# Designing a minibinder for a bacterial DUF3606 domain-containing protein

Target: MAELNTDKRDKLPDKAFAEPDKRAYPIEDKTHARNAKARASQAVKAGRMSKAEEQRIDRKADAVLKKG

Starting binder: SREAEAEELREQIFDAADGVIEQNGIEDPKDIAKLRRAASQMRDVSVFALEQNPKLKDSLPDLMADRFLAVVEELNQ

The two are predicted to dock like this:
């Protein structure tokens, strides 16, 4: 199993994350944007994330998904 | 506590796996089980990785989501 590394993630600008200040929930392409939305939804269901935080993530992820 | 931190990490890793399952439309129970088993194994690897580099705490769920996407690609091959 491949070793975990952060090299690719570390090169992304802050705006490639749905939470840029935390550098969390990457949305660099449509696949990541879809996963960010799904992960946020699961976290809300589990009580680990507020609806307001999910909404912010969803807004940024949806912008990526609409680009094409 | 240590137990609370481990459970929190476990939950975030399984959130990442479940998110990958949902977004990729994985419905076959055998494939879902494979991804969830991989999440359990990756939890153990992630605990070890976090001990070596504690700053990974906030990035591990993102990194695990990328690993699960790679597993999905392998399942499709």
């Amino acid at each position: 199993m491949a070793e975990l590394n952060t090299d690719k993630r570390d090169k992304l600008p802050d705006k490639a994350f749905a939470e840029p200040d935390k550098r969390a929930y990457p949305i660099e392409d449509k696949t990541h944007a879809r996963n960010a939305k799904a992960r946020a939804s699961q976290a809300v269901k589990a009580g680990r994330m507020s609806k307001a935080e999910e909404q912010r993530i969803d807004r940024k992820a949806d912008a990526v998904l609409k680009k094409g | 506590s240590r137990e609370a931190e481990a459970e929190e990490l476990r939950e975030q890793i399984f959130d990442a796996a479940d998110g990958v399952i949902e977004q990729n439309g994985i419905e076959d129970p055998k494939d879902i089980a494979k991804l969830r088993r991989a999440a359990s194994q990756m939890r153990d690897v992630s605990v070890f990785a976090l001990e070596q580099n504690p700053k990974l705490k906030d990035s591990l769920p993102d990194l695990m989501a990328d690993r699960f996407l790679a597993v999905v690609e392998e399942l499709n091959q």

Every structure and outcome here is computed by a predictive model, and none is measured in an assay.

## Around the target's Arg9, Arg39 and Arg48

Design 1 makes Asp15His/Asp18Glu/Leu56Ala/Asp62Lys in the starting binder, our initial working design. Asp15 salt-bridges target Arg48, while Asp18 and Leu56 graze target Gln42 and Thr6, respectively. Asp62 salt-bridges target Arg9 and Arg39, hydrogen-bonds to the Tyr25 backbone and rests against Pro26. How does the modelled complex respond?

Prediction: It is greatly destabilised, with no reliable pose. A positive lysine between two target arginines is a plausible cause, though four simultaneous changes prevent a firm assignment.

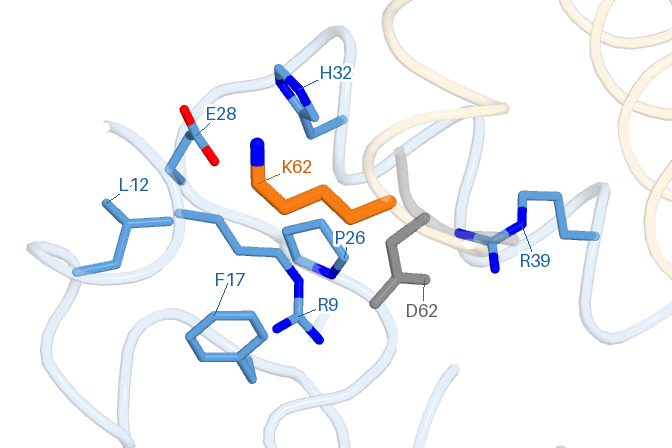
Asp62Lys overlaid on the earlier pose near target Arg9, Pro26 and Arg39, with the old side chain gray, the new one orange and target residues blue. These views use one predicted model apiece and draw its polar contacts as dashes; some don't hold up in repeat predictions, and the text doesn't count them.

Design 2 is Glu11Ser/Pro61Glu. Glu11 salt-bridges target Arg48, and Pro61 brushes target Arg39. Would this compromise the binder's predicted hold?

Prediction: Yes, severely, leaving its placement uncertain. Serine cannot keep the salt bridge, and replacing proline may alter helix 3, but their effects cannot be separated.

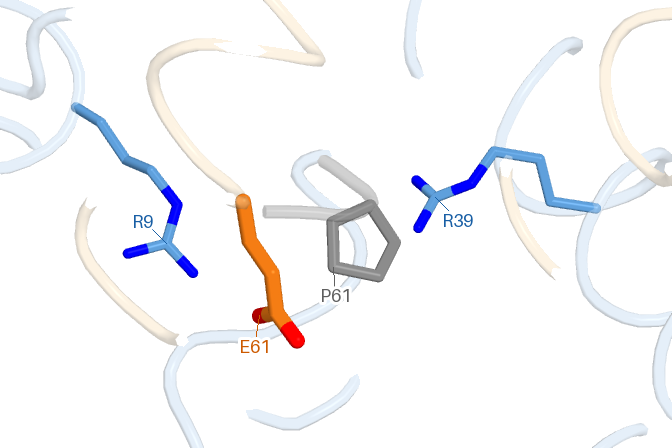
Pro61Glu overlaid on the earlier pose beside target Arg9 and Arg39.

Design 3 is Asp62Glu alone, lengthening the acid that bridges target Arg9 and Arg39 by one carbon. Is that an improvement or a regression?

Prediction: A large regression, with no dependable pose. Since the charge is unchanged, geometry probably matters: aspartate may have just the reach to meet both target arginines and the Tyr25 backbone.

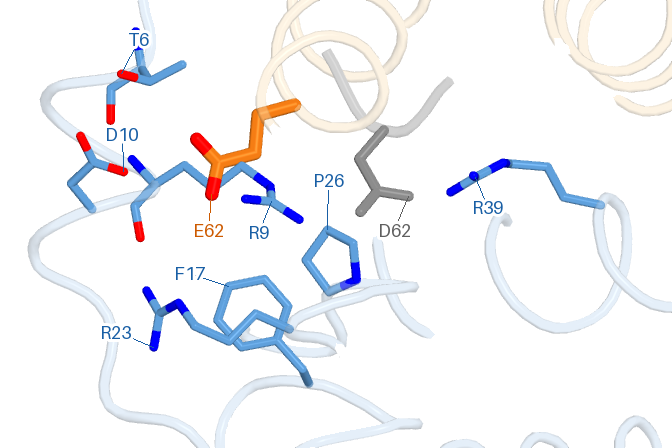
Asp62Glu overlaid on the earlier pose among target Arg9, Phe17, Pro26 and Arg39.

Design 4 is Glu11Gln/Ser59Arg/Ala65Ile. Glu11 pairs with target Arg48, Ser59 lies against target Arg9, and Ala65 against target Arg39. Would discarding it mean missing a better predicted binder?

Prediction: No, binding declines sharply and the pose becomes uncertain. Arg59 might repel target Arg9, or isoleucine might crowd target Arg39.

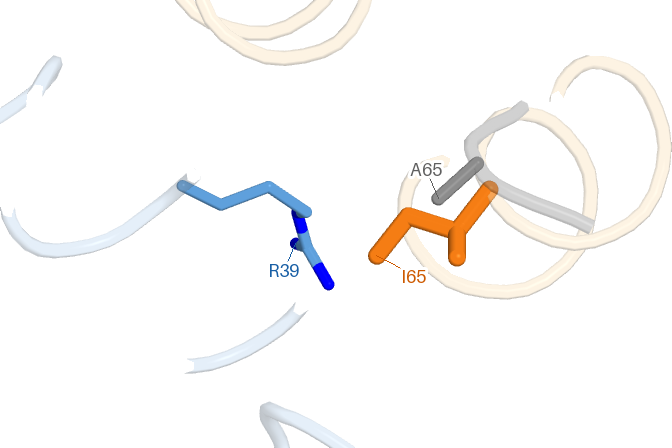
Ala65Ile overlaid on the earlier pose next to target Arg39.

Design 5 is Asp15His/Leu69Phe. Asp15 contacts target Gln42 and Arg48, while Leu69 sits against target Thr31 and Asn35. What happens to modelled binding?

Prediction: It falls steeply, and no convincing pose emerges. Either new ring could fit poorly where a smaller side chain sat.

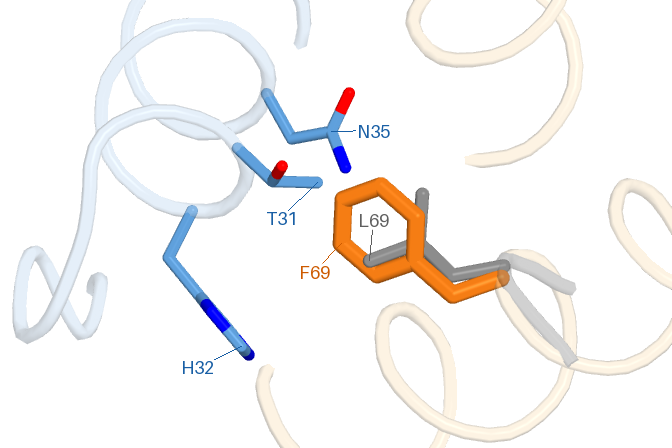
Leu69Phe overlaid on the earlier pose by target Thr31, His32 and Asn35.

Design 6 is Asp15Ser alone, replacing an acid that leans on target Gln42 and salt-bridges target Arg48. What is the impact on the computed complex?

Prediction: Its stability is about the same, so the working design stays. Ser15 only skims target Gln42, Ala43 and Arg48, and binder Glu11 also loses its salt bridge. However, binder Gln12 now meets target Arg48 and binder Glu22 hydrogen-bonds to target Gln42, which may compensate. The salt bridges to target Arg48 appear dispensable.

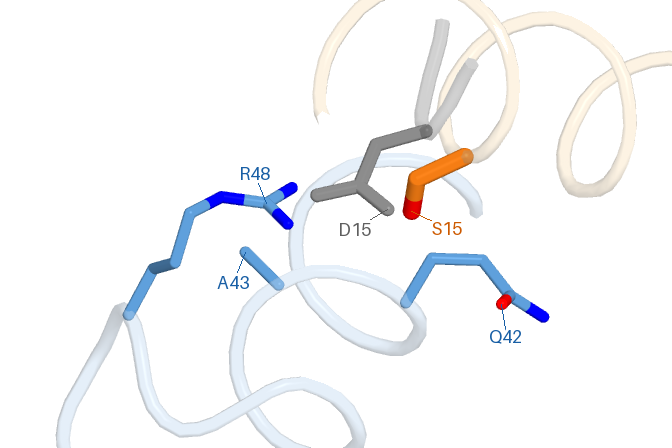
Asp15Ser with target Gln42, Ala43 and Arg48.

## The faces against the target's Asn35, Ala38 and Arg39

Design 7 is Ala16Val/Gln41Arg/Asp62Glu/Leu69Asn. Ala16 grazes target Arg39, Gln41 has no lasting contact, Asp62 bridges target Arg9 and Arg39, and Leu69 touches target Thr31 and Asn35. Is the predicted grip likely to suffer?

Prediction: Yes, badly, with no trustworthy pose. Asp62Glu did this by itself, so we learn little about its companions.

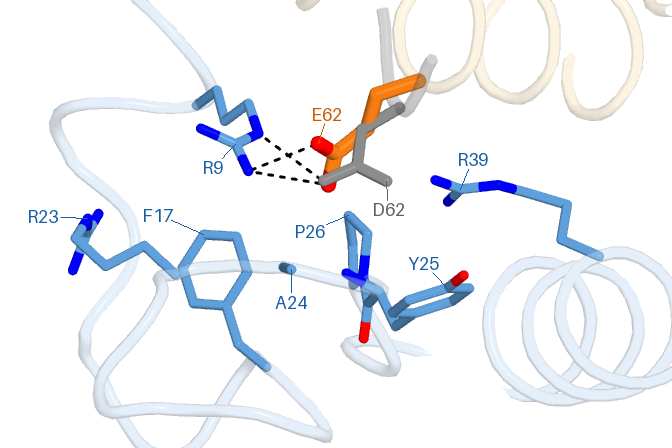
Asp62Glu with target Arg9, Tyr25, Pro26 and Arg39.

Design 8 is Asp15Thr/Asp62Ser. Both aspartates form salt bridges, Asp15 with target Arg48 and Asp62 with target Arg9 and Arg39. Is this a step forward or back?

Prediction: A long step back, and the binder has no clear placement. Position 15 tolerated serine, a relative of threonine, so losing Asp62 is the likelier cause.

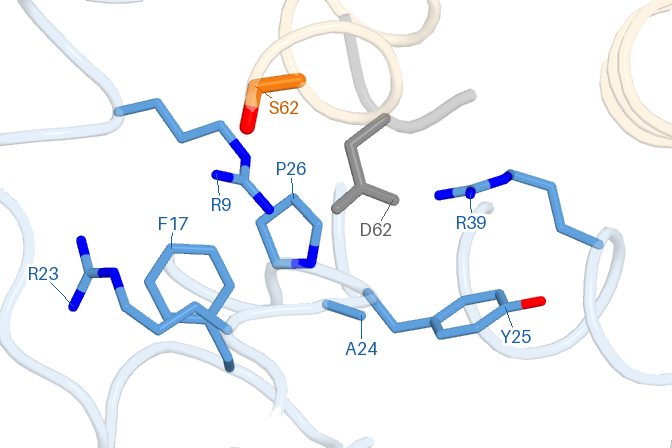
Asp62Ser overlaid on the earlier pose near target Arg9, Tyr25 and Arg39.

Design 9 is Gly19Ala, at a helix 1 position that only brushes target Ala38 and Gln42. Would skipping it cost us a better predicted binder?

Prediction: Yes, it binds better and becomes the working design. Ala19 nestles against target Ala38 and Arg39, and binder Glu22 gains a hydrogen bond to target Gln42. The added methyl probably fills a small gap, and alanine also favors a helix more than glycine does.

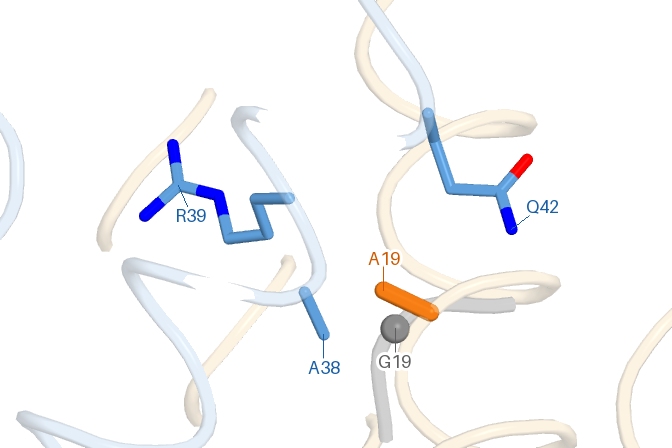
Gly19Ala with target Ala38, Arg39 and Gln42.

Design 10 is Asp62Tyr. The aspartate still bridges target Arg9 and Arg39, bonds to the Tyr25 backbone and touches Pro26. What does an aromatic ring do to computed binding?

Prediction: It reduces it drastically, leaving no reliable pose. Tyrosine can stack against arginine, but it is neutral and bulky, and this site seems to need a compact acid.

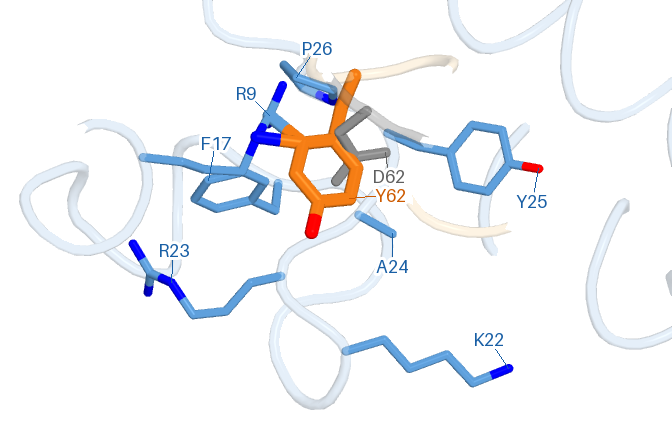
Asp62Tyr with target Arg9, Phe17, Arg23 and Tyr25.

Design 11 is Ala16Ile/Ala49Pro/Asp62Asn/Asp66Thr. Ala16 grazes target Arg39 and Ala49 target Leu4, while Asp62 holds its two salt bridges and Asp66 hydrogen-bonds to target His32. How does the modelled bound state fare?

Prediction: It is heavily destabilised and its pose is uncertain. Asparagine keeps aspartate's size without its charge, but proline could also disrupt helix 2, so this is no clean test of charge.

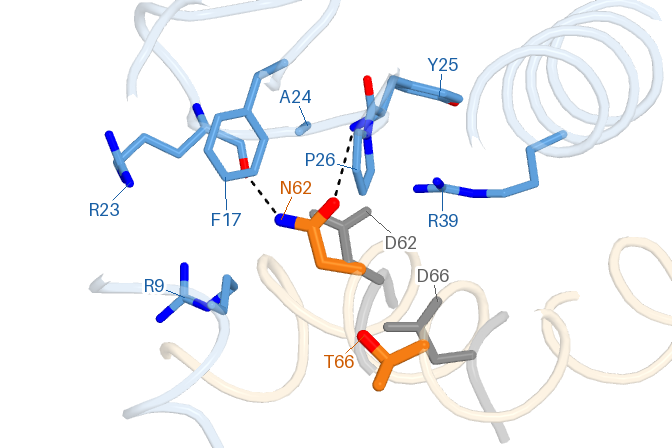
Asp62Asn and Asp66Thr, with target residues including Arg9, Tyr25 and Arg39.

## Helix 1 and positions away from the target

Design 12 is Leu9Val/Gln23Ala/Phe48Arg/Ser59Val. Binder Leu9 and Phe48 make no lasting target contact. Gln23 now lies against target Arg34 and hydrogen-bonds to Asn35, and Ser59 touches target Arg9. Would these substitutions loosen the predicted hold?

Prediction: No, it tightens greatly, and all four enter the working design. Ala23 rests on target Asn35, Val59 grazes target Thr6, and binder positions 9 and 48 still make no steady contact.

Elsewhere, binder Met42 and Ala49 settle against target Leu4, and the backbone of binder Asp15 hydrogen-bonds to target Gln42. Binder Glu11 loses its salt bridge and Glu22 its hydrogen bond. The binder may be seated better overall, but no single substitution can take the credit.

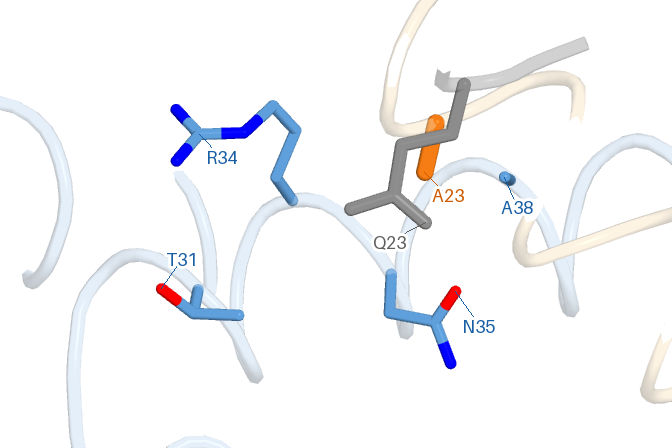
Gln23Ala with target Thr31, Arg34, Asn35 and Ala38.

Design 13 is Glu11Arg, reversing the charge of a residue that now has no steady target contact. Is it an improvement or a regression?

Prediction: Neither; it performs on par and is not adopted. Arg11 lies against target Arg48, while binder Val45 and Leu63 gain contacts with target Leu4 and Asn5, respectively. The extra packing may offset repulsion between the arginines.

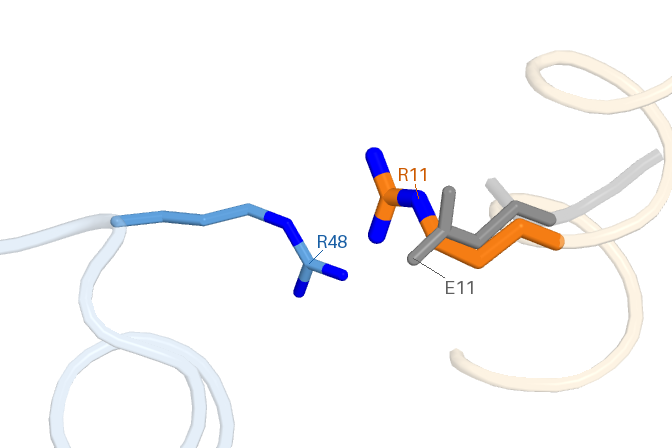
Glu11Arg beside target Arg48.

Design 14 is Glu11Arg/Asn24Glu. Neither original residue contacts the target consistently. Would leaving this pair out mean missing a better predicted binder?

Prediction: Yes, binding improves, and both join the working design. Arg11 again meets target Arg48, Glu24 forms a salt bridge with target Arg34, and binder Ala23 loses contact with target Asn35. Because Glu11Arg alone changed little, the new salt bridge is the likely source of the gain.

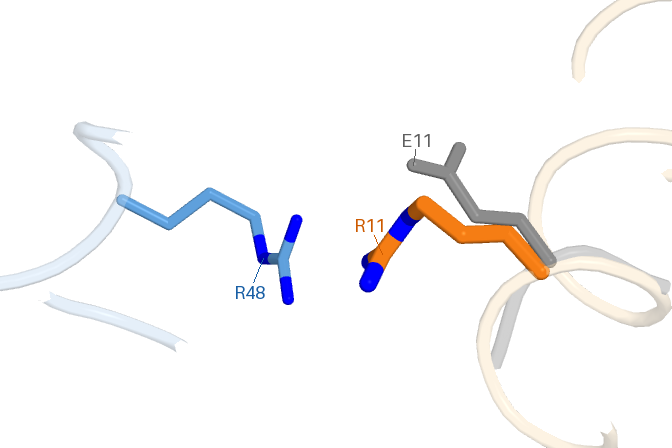
Glu11Arg, from the paired substitution, next to target Arg48.

Design 15 is Ala17Val/Ile26Val/Glu74Arg, in helix 1, the following loop and helix 3. None of these positions has a steady target contact. What is the outcome for modelled binding?

Prediction: An improvement, and the three are carried forward. The new residues make no steady target contact either, so contacts do not explain the result. An effect on the binder's own fold is possible.

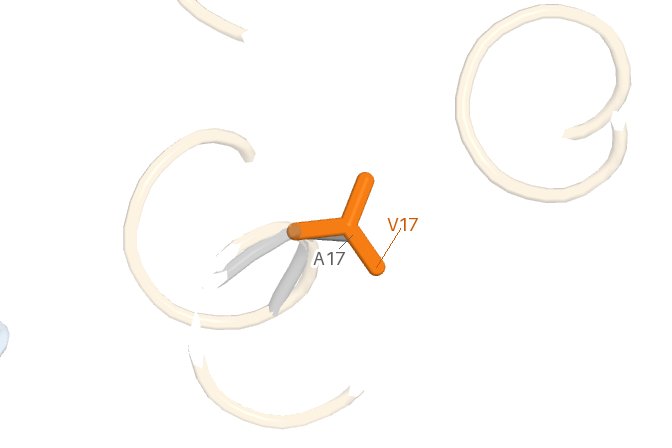
Ala17Val, with no target residue close enough to be drawn.

## Along the target's N-terminal segment and Arg34

Design 16 is Val45Trp/Asp62Val/Leu63Gly/Arg67Leu. Val45 brushes target Ala2 and Leu4, and Leu63 skims target Asn5, Thr6 and Arg9. Asp62 bridges target Arg9 and Arg39, and Arg67 hydrogen-bonds to the backbone of target Ala2 and Glu3. How is the computed complex affected?

Prediction: It is strongly destabilised, with no credible pose. Valine and leucine cannot make the side-chain polar bonds of the residues they replace, and glycine may weaken helix 3.

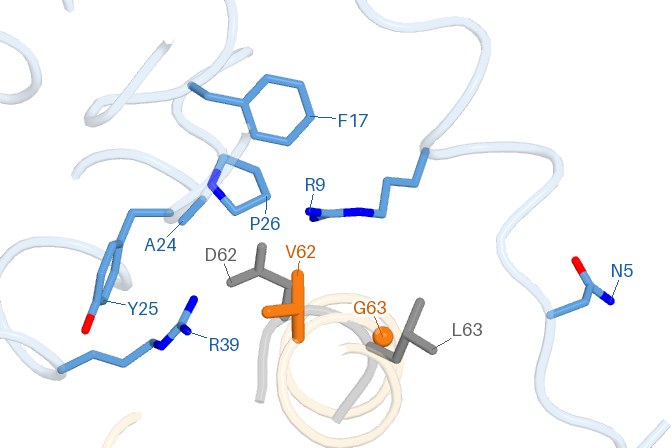
Asp62Val and Leu63Gly overlaid on the earlier pose near target Asn5, Arg9 and Arg39.

Design 17 is Glu24His/Val59Ala/Asp62Asn/Met64Pro. Glu24 pairs with target Arg34, and Asp62 with target Arg9 and Arg39. Val59 now rests on target Arg9, and Met64 on target Leu4. Is the predicted hold at risk?

Prediction: Yes, it weakens greatly and no clear pose remains. Removing both acids and placing proline within helix 3 could each contribute.

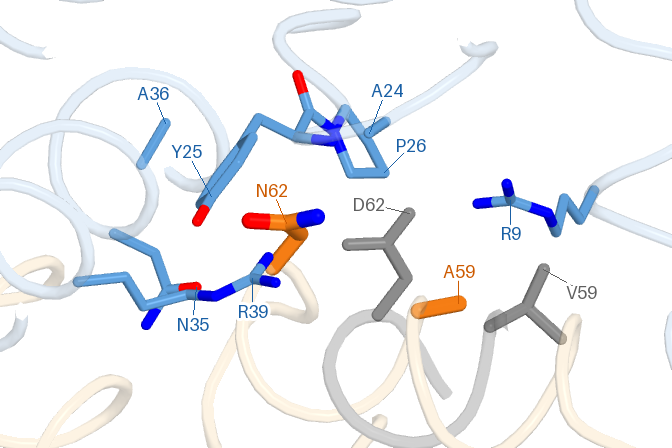
Asp62Asn and Val59Ala overlaid on the earlier pose near target Arg9, Pro26 and Arg39.

Design 18 is Asp15Tyr/Ala23Glu/Val59Ile. Asp15 engages target Gln42 and Arg48, Ala23 now touches target Arg34, and Val59 lies on target Arg9. Does it advance on the working design or fall behind?

Prediction: It falls far behind. Glu23 touches target Arg34 and Ala38 without forming a salt bridge, and Ile59 still meets target Arg9. Tyr15 has no steady contact, binder Arg11 leaves target Arg48, and binder Ala19 leaves target Ala38. Larger side chains at 15 or 23 may push helix 1 away.

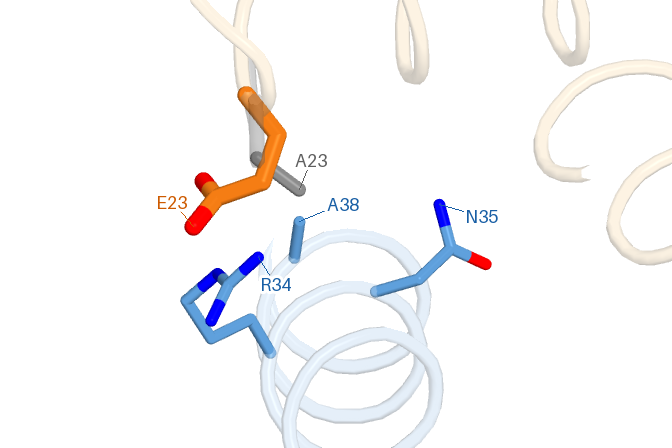
Ala23Glu with target Arg34, Asn35 and Ala38.

## What the target wants

Design 15 is the best overall, with a confidently modelled interface and far better predicted binding than the start. It carries Leu9Val/Glu11Arg/Ala17Val/Gly19Ala/Gln23Ala/Asn24Glu/Ile26Val/Phe48Arg/Ser59Val/Glu74Arg.

Final binder: SREAEAEEVRRQIFDAVDAVIEAEGVEDPKDIAKLRRAASQMRDVSVRALEQNPKLKDVLPDLMADRFLAVVERLNQ

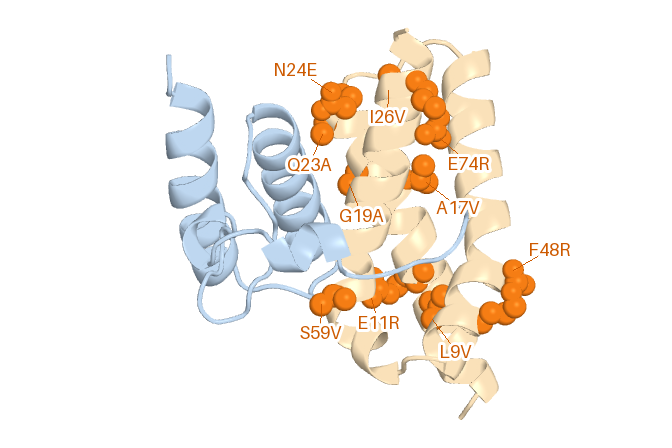
The whole final complex, with the target pale blue, the binder pale orange and side chains that differ from the start as orange spheres.

The predictions favor, above all, aspartate at binder position 62, bridging target Arg9 and Arg39 and bonding to the Tyr25 backbone. Every design that replaced it fared far worse, even with glutamate alone.

On helix 1, they favor alanine at 19 against target Ala38 and Arg39, and glutamate at 24 opposite target Arg34. Alanine at 23 also fits, though it was never tested alone. Position 15 accepts aspartate or serine, and position 11 glutamate or arginine, so pairing charges with target Arg48 seems less important.

The best model also places nonpolar binder Met42, Ala49 and Met64 around target Leu4, Val59 on target Arg9, Ala65 on target Arg39, and Leu69 against target Thr31, His32 and Asn35. Binder Asp66 hydrogen-bonds to target His32, and Arg67 to the target's N-terminal backbone. None of these positions was tested singly.

The predictions argue most firmly against replacing Asp62. More tentatively, since the evidence comes from combined substitutions, they discourage rings at 15 or 69, added bulk at 65, positive charge at 59 and new prolines within the helices.